Interviewer: The target is a transferrin-binding protein-like solute binding protein from Paralysiella testudinis, possibly a single domain of it: MSYARYGVVKVDGNPIVFAQGNLSTDTPTTGKATYEGLSVHVAGSAAPITGDSRFDVDFGAKKLIGVVGVAGGGIELSADITGNTFSGTHQISGVQTQGAFYGPQAAELSGTYSNKAANYNGAFGAVKQP

The starting binder is a nanobody, numbered sequentially rather than by an antibody scheme: QVKLEESGGGSVQTGGSLRLTCAASGRTSRIYQVGWFRQAPGKEREFVSGIRTFTGRTGYADSVKGRFTISRDNAKNTVDLQMNSLKPEDTAIYYCAAARSLWFSKEAEKMDYWGQGTQVTVSS

The two are predicted to dock like this:
């Protein structure tokens, strides 16, 4: 990724997920795009694990849906787009997602997710596909 | 580059059961929905059931809820439709279908891959 970075760091022994970078200033308002990349997942005291990520973005509808890979399956994410950022709570699992688009014409996306009831957090980063 | 093959069709009497299997092969890593549609003579193809391949969450048409169960086996790369309490109105060609979109859809037009179909006939 050229415009965003994501990961996990420990602060006072606690894992903290992050996503940051050069925010998009020209995020599209129409059309659709697919993003592919990676993720990191932190559950309880377990070591972080890396997975794949995929996002389908509808800029016209201002919505996105994603999946991040974890052992034995995946976590579905959903969000609404506001300008160059996105956030949402998945209606079934309650997982919360927030993030942003980075680089020219939303070349990249990155963000974090959390589910306090299920005791996990994560971060993701993905690149717009041709 | 994804191939879907259905099996398990046949003839049964009203109240009987059948189990359909859809075997997927090829580049299946980007298939996020697999499901079943059916087409009776003179009718349009209609959604029966679908499953999201990563999460395992399922959806059903109202006409089959409580009677049909969709499930998947990641090790075998198969998706099954267990059909119980079959009625004559369930008579149709049943098609396996798959989609690359993460947006779950009950619309046939949103599916990217189709099997050849398998006949299910339910007699009185």
């Amino acid at each position: 990724m050229s415009y965003a970075r994501y990961g996990v760091v420990k602060v006072d022994g606690n894992p903290i997920v992050f996503a940051q970078g050069n925010l998009s200033t020209d995020t599209p308002t129409t059309g659709k795009a697919t993003y592919e990349g990676l993720s990191v997942h932190v559950a309880g005291s377990a070591a972080p694990i890396t997975g794949d990520s995929r996002f389908d973005v509808d800029f016209g509808a201002k919505k996105l849906i994603g999946v991040v890979g974890v052992a034995g399956g995946g976590i579905e994410l959903s969000a609404d787009i506001t300008g160059n950022t996105f956030s949402g709570t998945h209606q079934i699992s309650g997982v919360q997602t927030q993030g942003a688009f980075y680089g020219p014409q939303a070349a990249e996306l990155s963000g974090t997710y959390s589910n306090k009831a299920a005791n996990y957090n994560g971060a993701f980063g993905a690149v717009k596909q041709p | 580059q994804v191939k879907l093959e259905e099996s398990g069709g046949g003839s049964v009497q009203t109240g009987g059961s059948l189990r359909l299997t859809c075997a997927a092969s090829g580049r299946t890593s980007r298939i996020y929905q697999v499901g079943w549609f059916r087409q009776a003579p003179g009718k349009e193809r209609e959604f029966v059931s679908g499953i999201r391949t990563f999460t395992g969450r399922t959806g059903y048409a109202d006409s089959v809820k409580g009677r049909f169960t969709i499930s998947r086996d990641n090790a075998k790369n198969t998706v099954d439709l267990q059909m119980n309490s079959l009625k004559p109105e369930d008579t149709a060609i049943y098609y396996c279908a798959a989609a690359r979109s993460l947006w779950f859809s009950k619309e046939a037009e949103k599916m990217d891959y189709w099997g050849q179909g398998t006949q299910v006939t339910v007699s009185s």

Where do they meet?

Designer: Mostly on the target's strands. In CDR3, the binder's L102 and W103 cover target residues 54 to 56 and 63 to 67. In CDR2, its R52 and R57 form salt bridges with the target's E76, while F54 lies on target V67. In CDR1, its Y32 touches target R54 and V67. All structures and outcomes here are computed, not measured. Each design is compared with the reference, the best so far.

Interviewer: What does S101M do in CDR3?

Designer: It scores far below the starting design. Serine only grazes the target's D56, yet with methionine no reliable binding pose emerges. There may be too little room for a long side chain here.

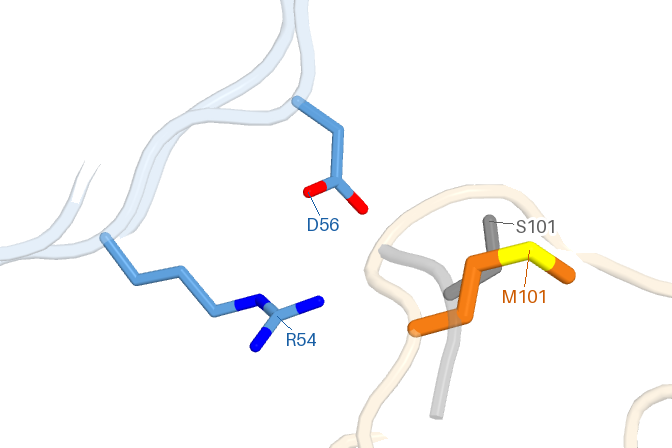
S101M near target R54 and D56, with the old side chain gray, the new one orange and target residues blue. Dashes in these pictures mark polar contacts in a single prediction; only those that persist from model to model count as bonds in the text.

Interviewer: What about R52K/R100K?

Designer: That ranks better and becomes the reference. K52 keeps the salt bridge to target E76, and K100 the backbone hydrogen bond to target R54. The binder's K110 also comes near the target's like-charged K32. These contacts don't explain the gain, and neither mutation can be credited alone.

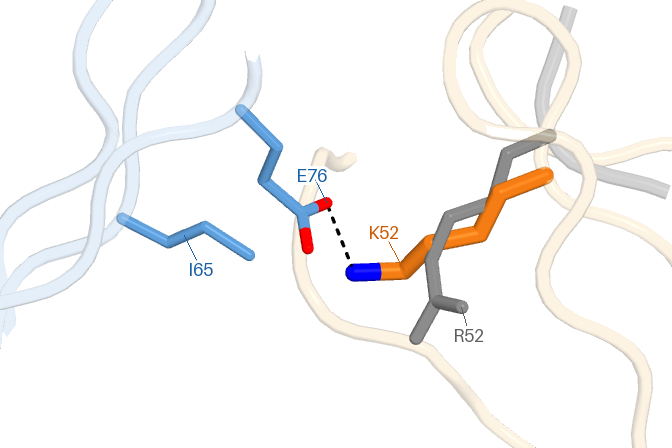
R52K with target I65 and E76.

Interviewer: And F54L/R57Q in CDR2?

Designer: The modelled interface improves, so both are carried forward. Leucine still rests on the target's V67 and G74 but gives up G73, and glutamine lies against target I92 as arginine did. The binder's L102 loses touch with target F55. A smaller hydrophobic residue may suit position 54, though the two mutations share the result.

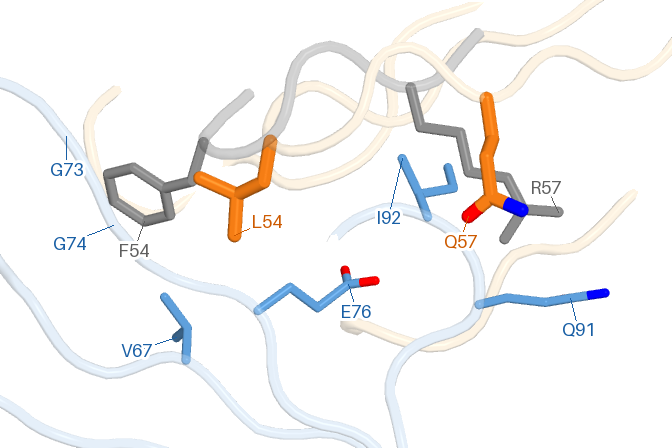
F54L/R57Q with target V67, G73, G74 and I92.

Interviewer: How does T55L/W103M fare?

Designer: It ranks far worse. Threonine sat against target E76, whereas leucine merely brushes target H90. Methionine keeps the target's K63 and I65 and reaches D58, but loses D56 and L64. A flexible chain probably replaces tryptophan's broad ring poorly, and a new hydrogen bond from binder S101 to target D56 doesn't compensate.

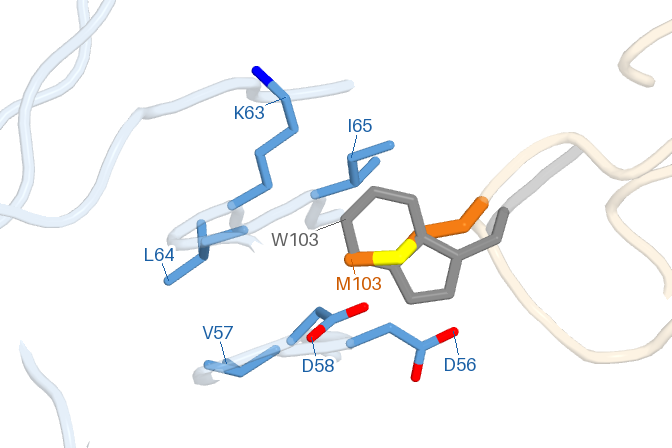
W103M with target D56, D58, K63, L64 and I65.

Interviewer: What happens with T55K/K100R?

Designer: The pair is expected to reduce affinity. Lysine might seem a natural partner for the target's E76, but it finds no stable contact, and threonine's packing there is lost. Arginine at 100 keeps the hydrogen bond to target R54, as a backbone interaction allows. Position 55 is therefore the more visible suspect.

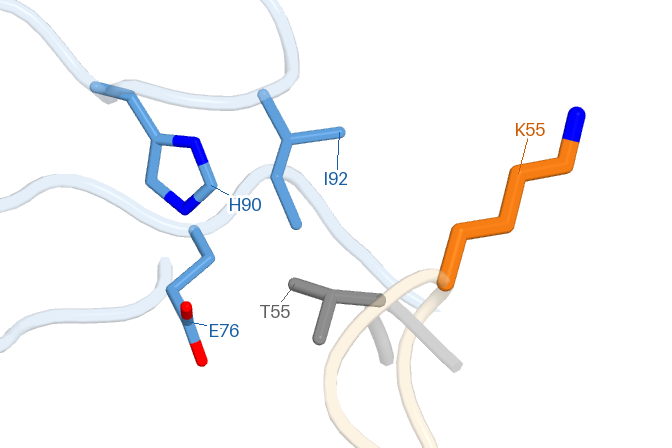
T55K with target E76, H90 and I92.

Interviewer: What does R30L/Y32F do in CDR1?

Designer: It scores below the reference. Leucine cannot make arginine's salt bridge to target E36 and has no lasting contact of its own. Phenylalanine stays on target V67, much like tyrosine. The lost charge pair may matter, but so may the missing hydroxyl.

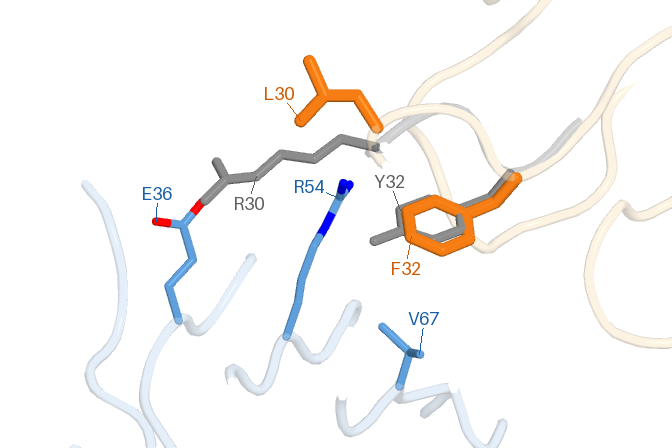
R30L/Y32F with target E36, R54 and V67.

Interviewer: And L54Y/Q57S?

Designer: The modelled interface deteriorates. Tyrosine holds the target's V67 but loses G74, and serine hardly reaches I92. Elsewhere, binder L102 regains target F55, while binder R30 approaches the positive target R54. The ring may fit this patch less well than leucine, though its effect isn't isolated.

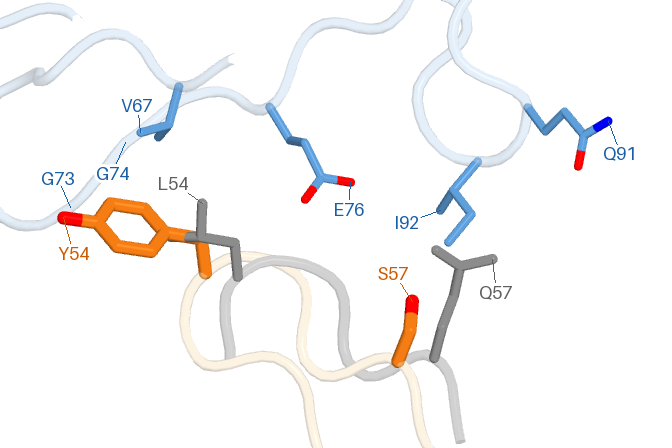
L54Y/Q57S with target V67, G74 and I92.

Interviewer: How about Y32V/L102F?

Designer: It scores far below the reference, and the complex can no longer be placed with confidence. Tyrosine lay on target V67, while leucine covered the target's D56, I65, G66 and V67. Shrinking one side chain and enlarging the other plausibly spoils the fit around V67.

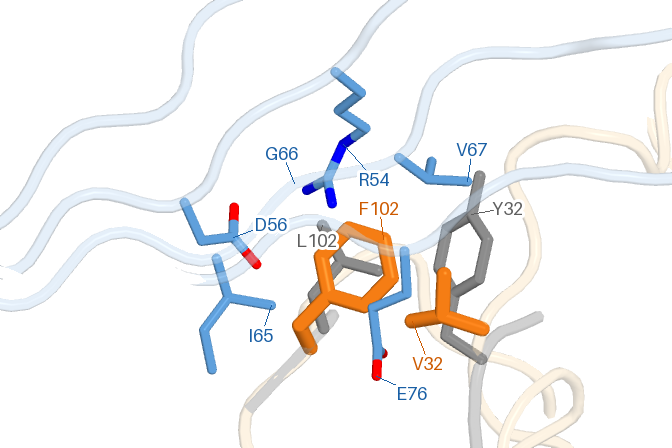
Y32V/L102F with target D56, I65, G66 and V67.

Interviewer: What comes of Y32S/K52R?

Designer: It ranks worse. Serine trades tyrosine's packing on target V67 for a hydrogen bond to target R54, and arginine keeps the bridge to target E76. The binder's L54 and S101 gain contacts, while its R30 nears the like-charged target R54. Losing the aromatic surface could be the cost, as could restoring arginine.

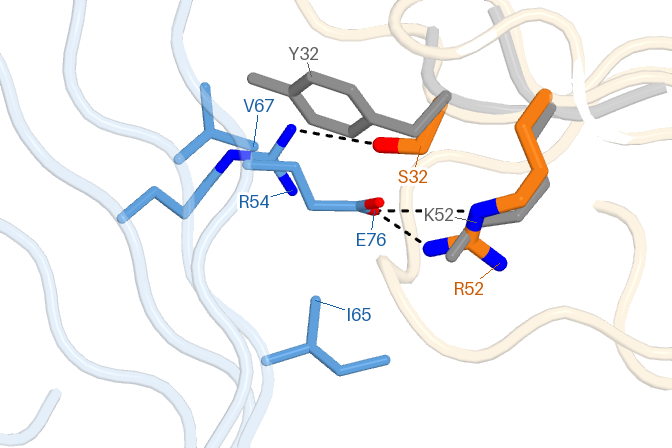
Y32S/K52R with target R54, V67 and E76.

Interviewer: What does L54V do alone?

Designer: It is expected to enhance affinity, and this design becomes the reference. Valine touches the same target residues, V67 and G74, with one carbon fewer. Binder L102 recovers target F55, although binder R30 sits near the positive target R54. I infer that a compact, branched side chain lets the loops settle more comfortably.

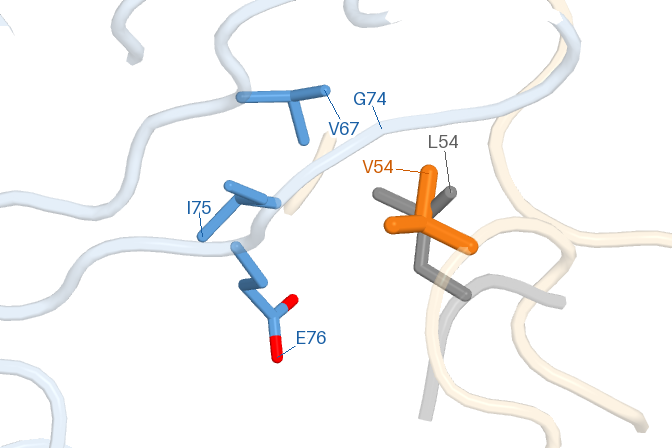
L54V with target V67 and G74.

Interviewer: And Q57A?

Designer: It scores level with the reference, which keeps its glutamine. Alanine has only a glancing contact with the target's I92, where glutamine packed against it. That packing apparently contributes little.

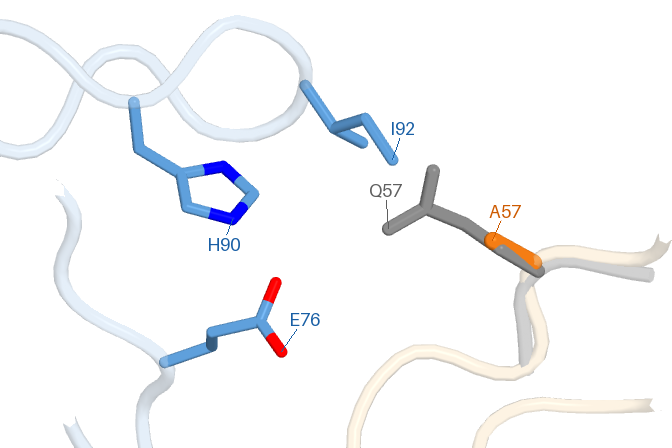
Q57A with target E76, H90 and I92.

Interviewer: How does V54W/A108P rank?

Designer: Worse than the reference. Tryptophan retains the target's V67 and G74 and adds a hydrogen bond between its backbone and that of G74. Binder K52 also packs against target E76. Position 108 has no persistent target contact either way. The contacts don't account for the drop; tryptophan's bulk or proline's constraint on CDR3 might.

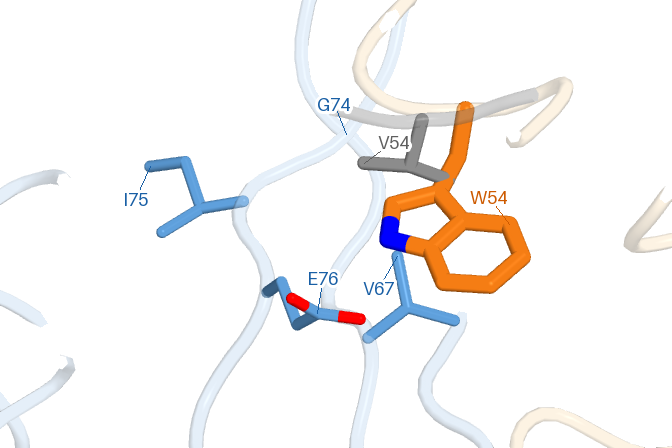
V54W with target V67, G74 and E76.

Interviewer: What about S29D/T55S?

Designer: The ranking is essentially unchanged, so neither is kept. Position 29 stays uninvolved. Serine preserves threonine's packing on target E76 and adds a hydrogen bond to it, suggesting that a small hydroxyl side chain suits this spot. Binder V54 and W103 pick up further contacts, without net benefit.

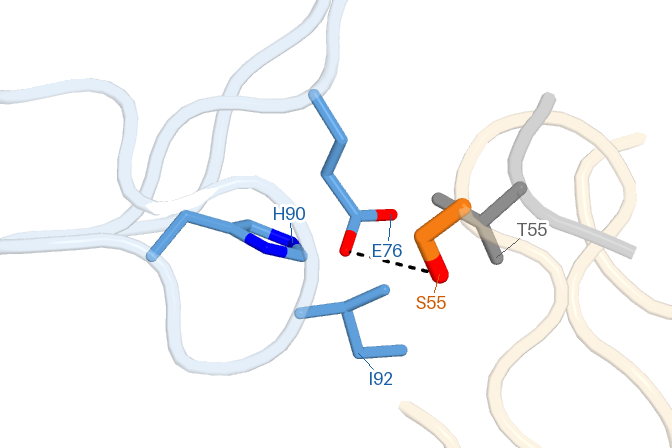
T55S with target E76, H90 and I92.

Interviewer: And V54W/A99S?

Designer: The modelled interface deteriorates. Here tryptophan keeps target V67 but loses G74, and neither alanine nor serine at 99 engages the target steadily. Tryptophan has now fallen short alongside different partner mutations, which points toward its size.

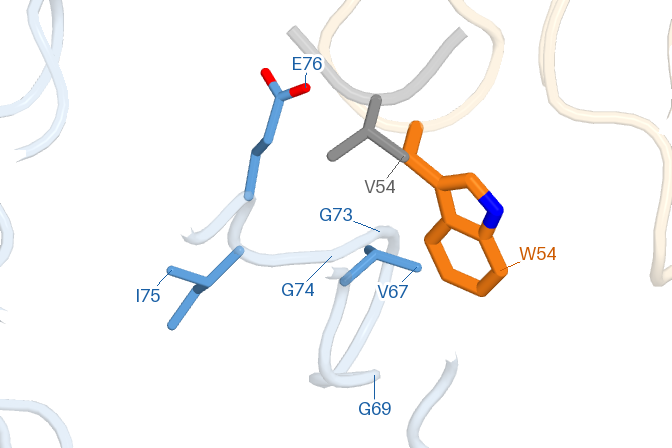
V54W with target V67, G73 and G74.

Interviewer: What does L102F do by itself?

Designer: It ranks far worse. Phenylalanine touches the same target residues as leucine, R54 to D56 and I65 to V67, and keeps the backbone hydrogen bond to D56. The visible loss is binder Y32's packing on target R54. That hardly explains so large a drop, but the flat ring probably fits badly where branched leucine nestles.

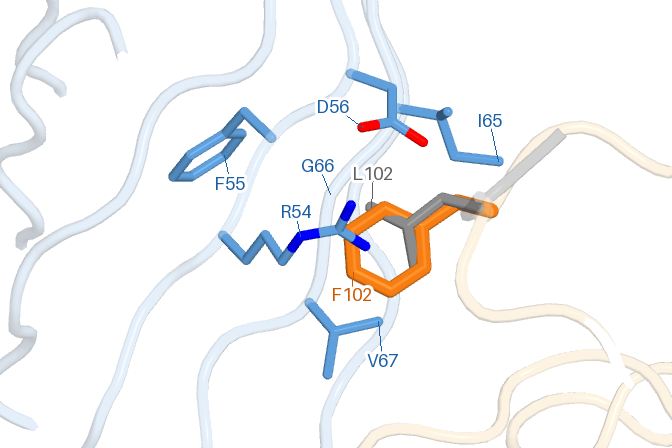
L102F with target R54, F55, D56, I65, G66 and V67.

Interviewer: How does K52L/Q57E fare?

Designer: It is predicted to reduce affinity sharply. Leucine gives up the salt bridge and scarcely meets the target's E76. Glutamate still lies on target I92 but puts a negative charge beside E76. Replacing attraction with repulsion is the likely cause, even though binder R30 is no longer near target R54.

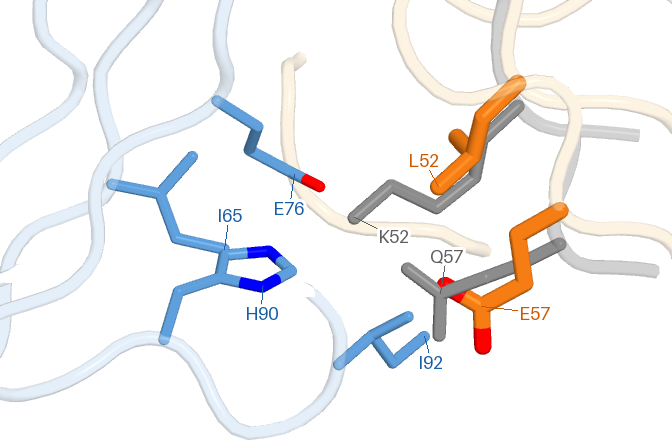
K52L/Q57E with target E76 and I92.

Interviewer: And V54F/K106T?

Designer: That scores below the reference. Phenylalanine adds the target's G73 to V67 and G74, while position 106 makes no sustained contact before or after. K106T could contribute, but the result fits the other aromatics at binder position 54: touching more of the target need not mean fitting better.

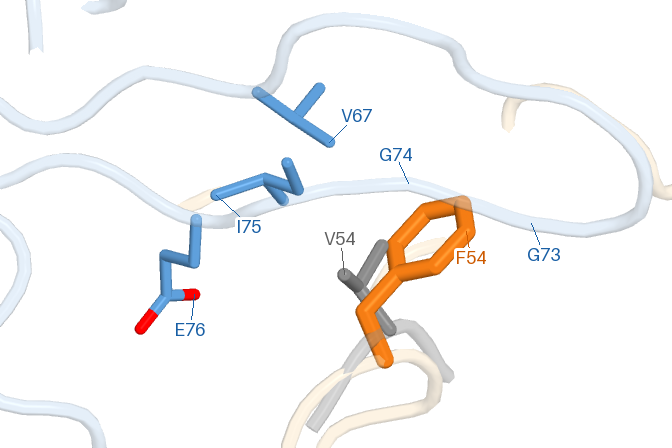
V54F with target V67, G73 and G74.

Interviewer: What happens with W103V?

Designer: The modelled interface deteriorates badly. Tryptophan spans the target's D56, K63, L64 and I65, whereas valine only skims D56 and I65. Binder R30 leaves target R54 and packs on E36, which doesn't rescue it. This single mutation suggests that the patch needs a broad side chain.

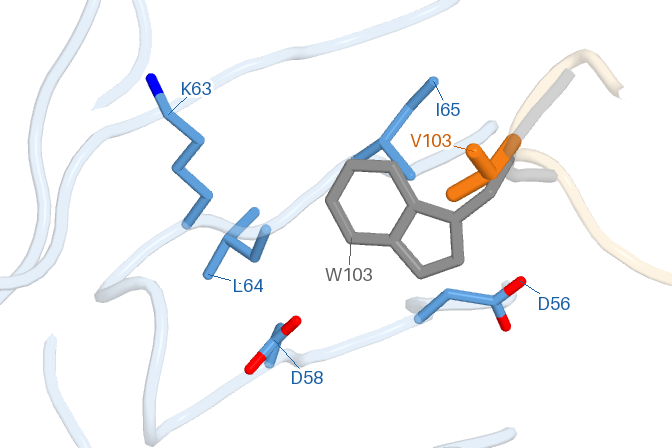
W103V with target D56, K63, L64 and I65.

Interviewer: Which design is best overall?

Designer: The one carrying R52K/F54V/R57Q/R100K. It ranks far better than the start and has a confidently predicted interface: QVKLEESGGGSVQTGGSLRLTCAASGRTSRIYQVGWFRQAPGKEREFVSGIKTVTGQTGYADSVKGRFTISRDNAKNTVDLQMNSLKPEDTAIYYCAAAKSLWFSKEAEKMDYWGQGTQVTVSS

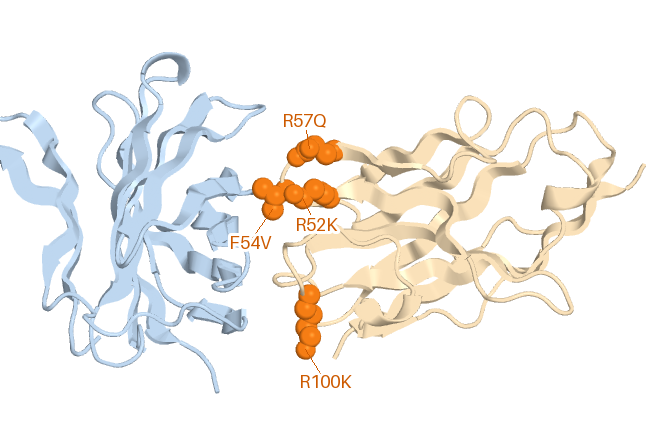
The final complex, with the target pale blue, the binder pale orange and side chains that differ from the start as orange spheres.

Interviewer: So what does this target want from a binder?

Designer: The predictions favor a closely fitted CDR3, with leucine at 102 over the target's strands and tryptophan at 103 across target D56 and K63 to I65. Phenylalanine at 102, valine at 103 and methionine in place of the neighbouring S101 are each very costly alone.

In CDR2, they favor a positive residue at 52 to pair with target E76, a compact hydrophobic valine at 54 against target V67 and G74, and threonine or serine at 55. Position 57 accepts glutamine or alanine. Aromatics at 54, long side chains at 55 and a negative charge near target E76 look best avoided, though that evidence comes from paired mutations. The same caution applies to keeping the binder's Y32 and K100, which both meet target R54. Throughout, the predictions favor matching shape and charge over simply adding contacts.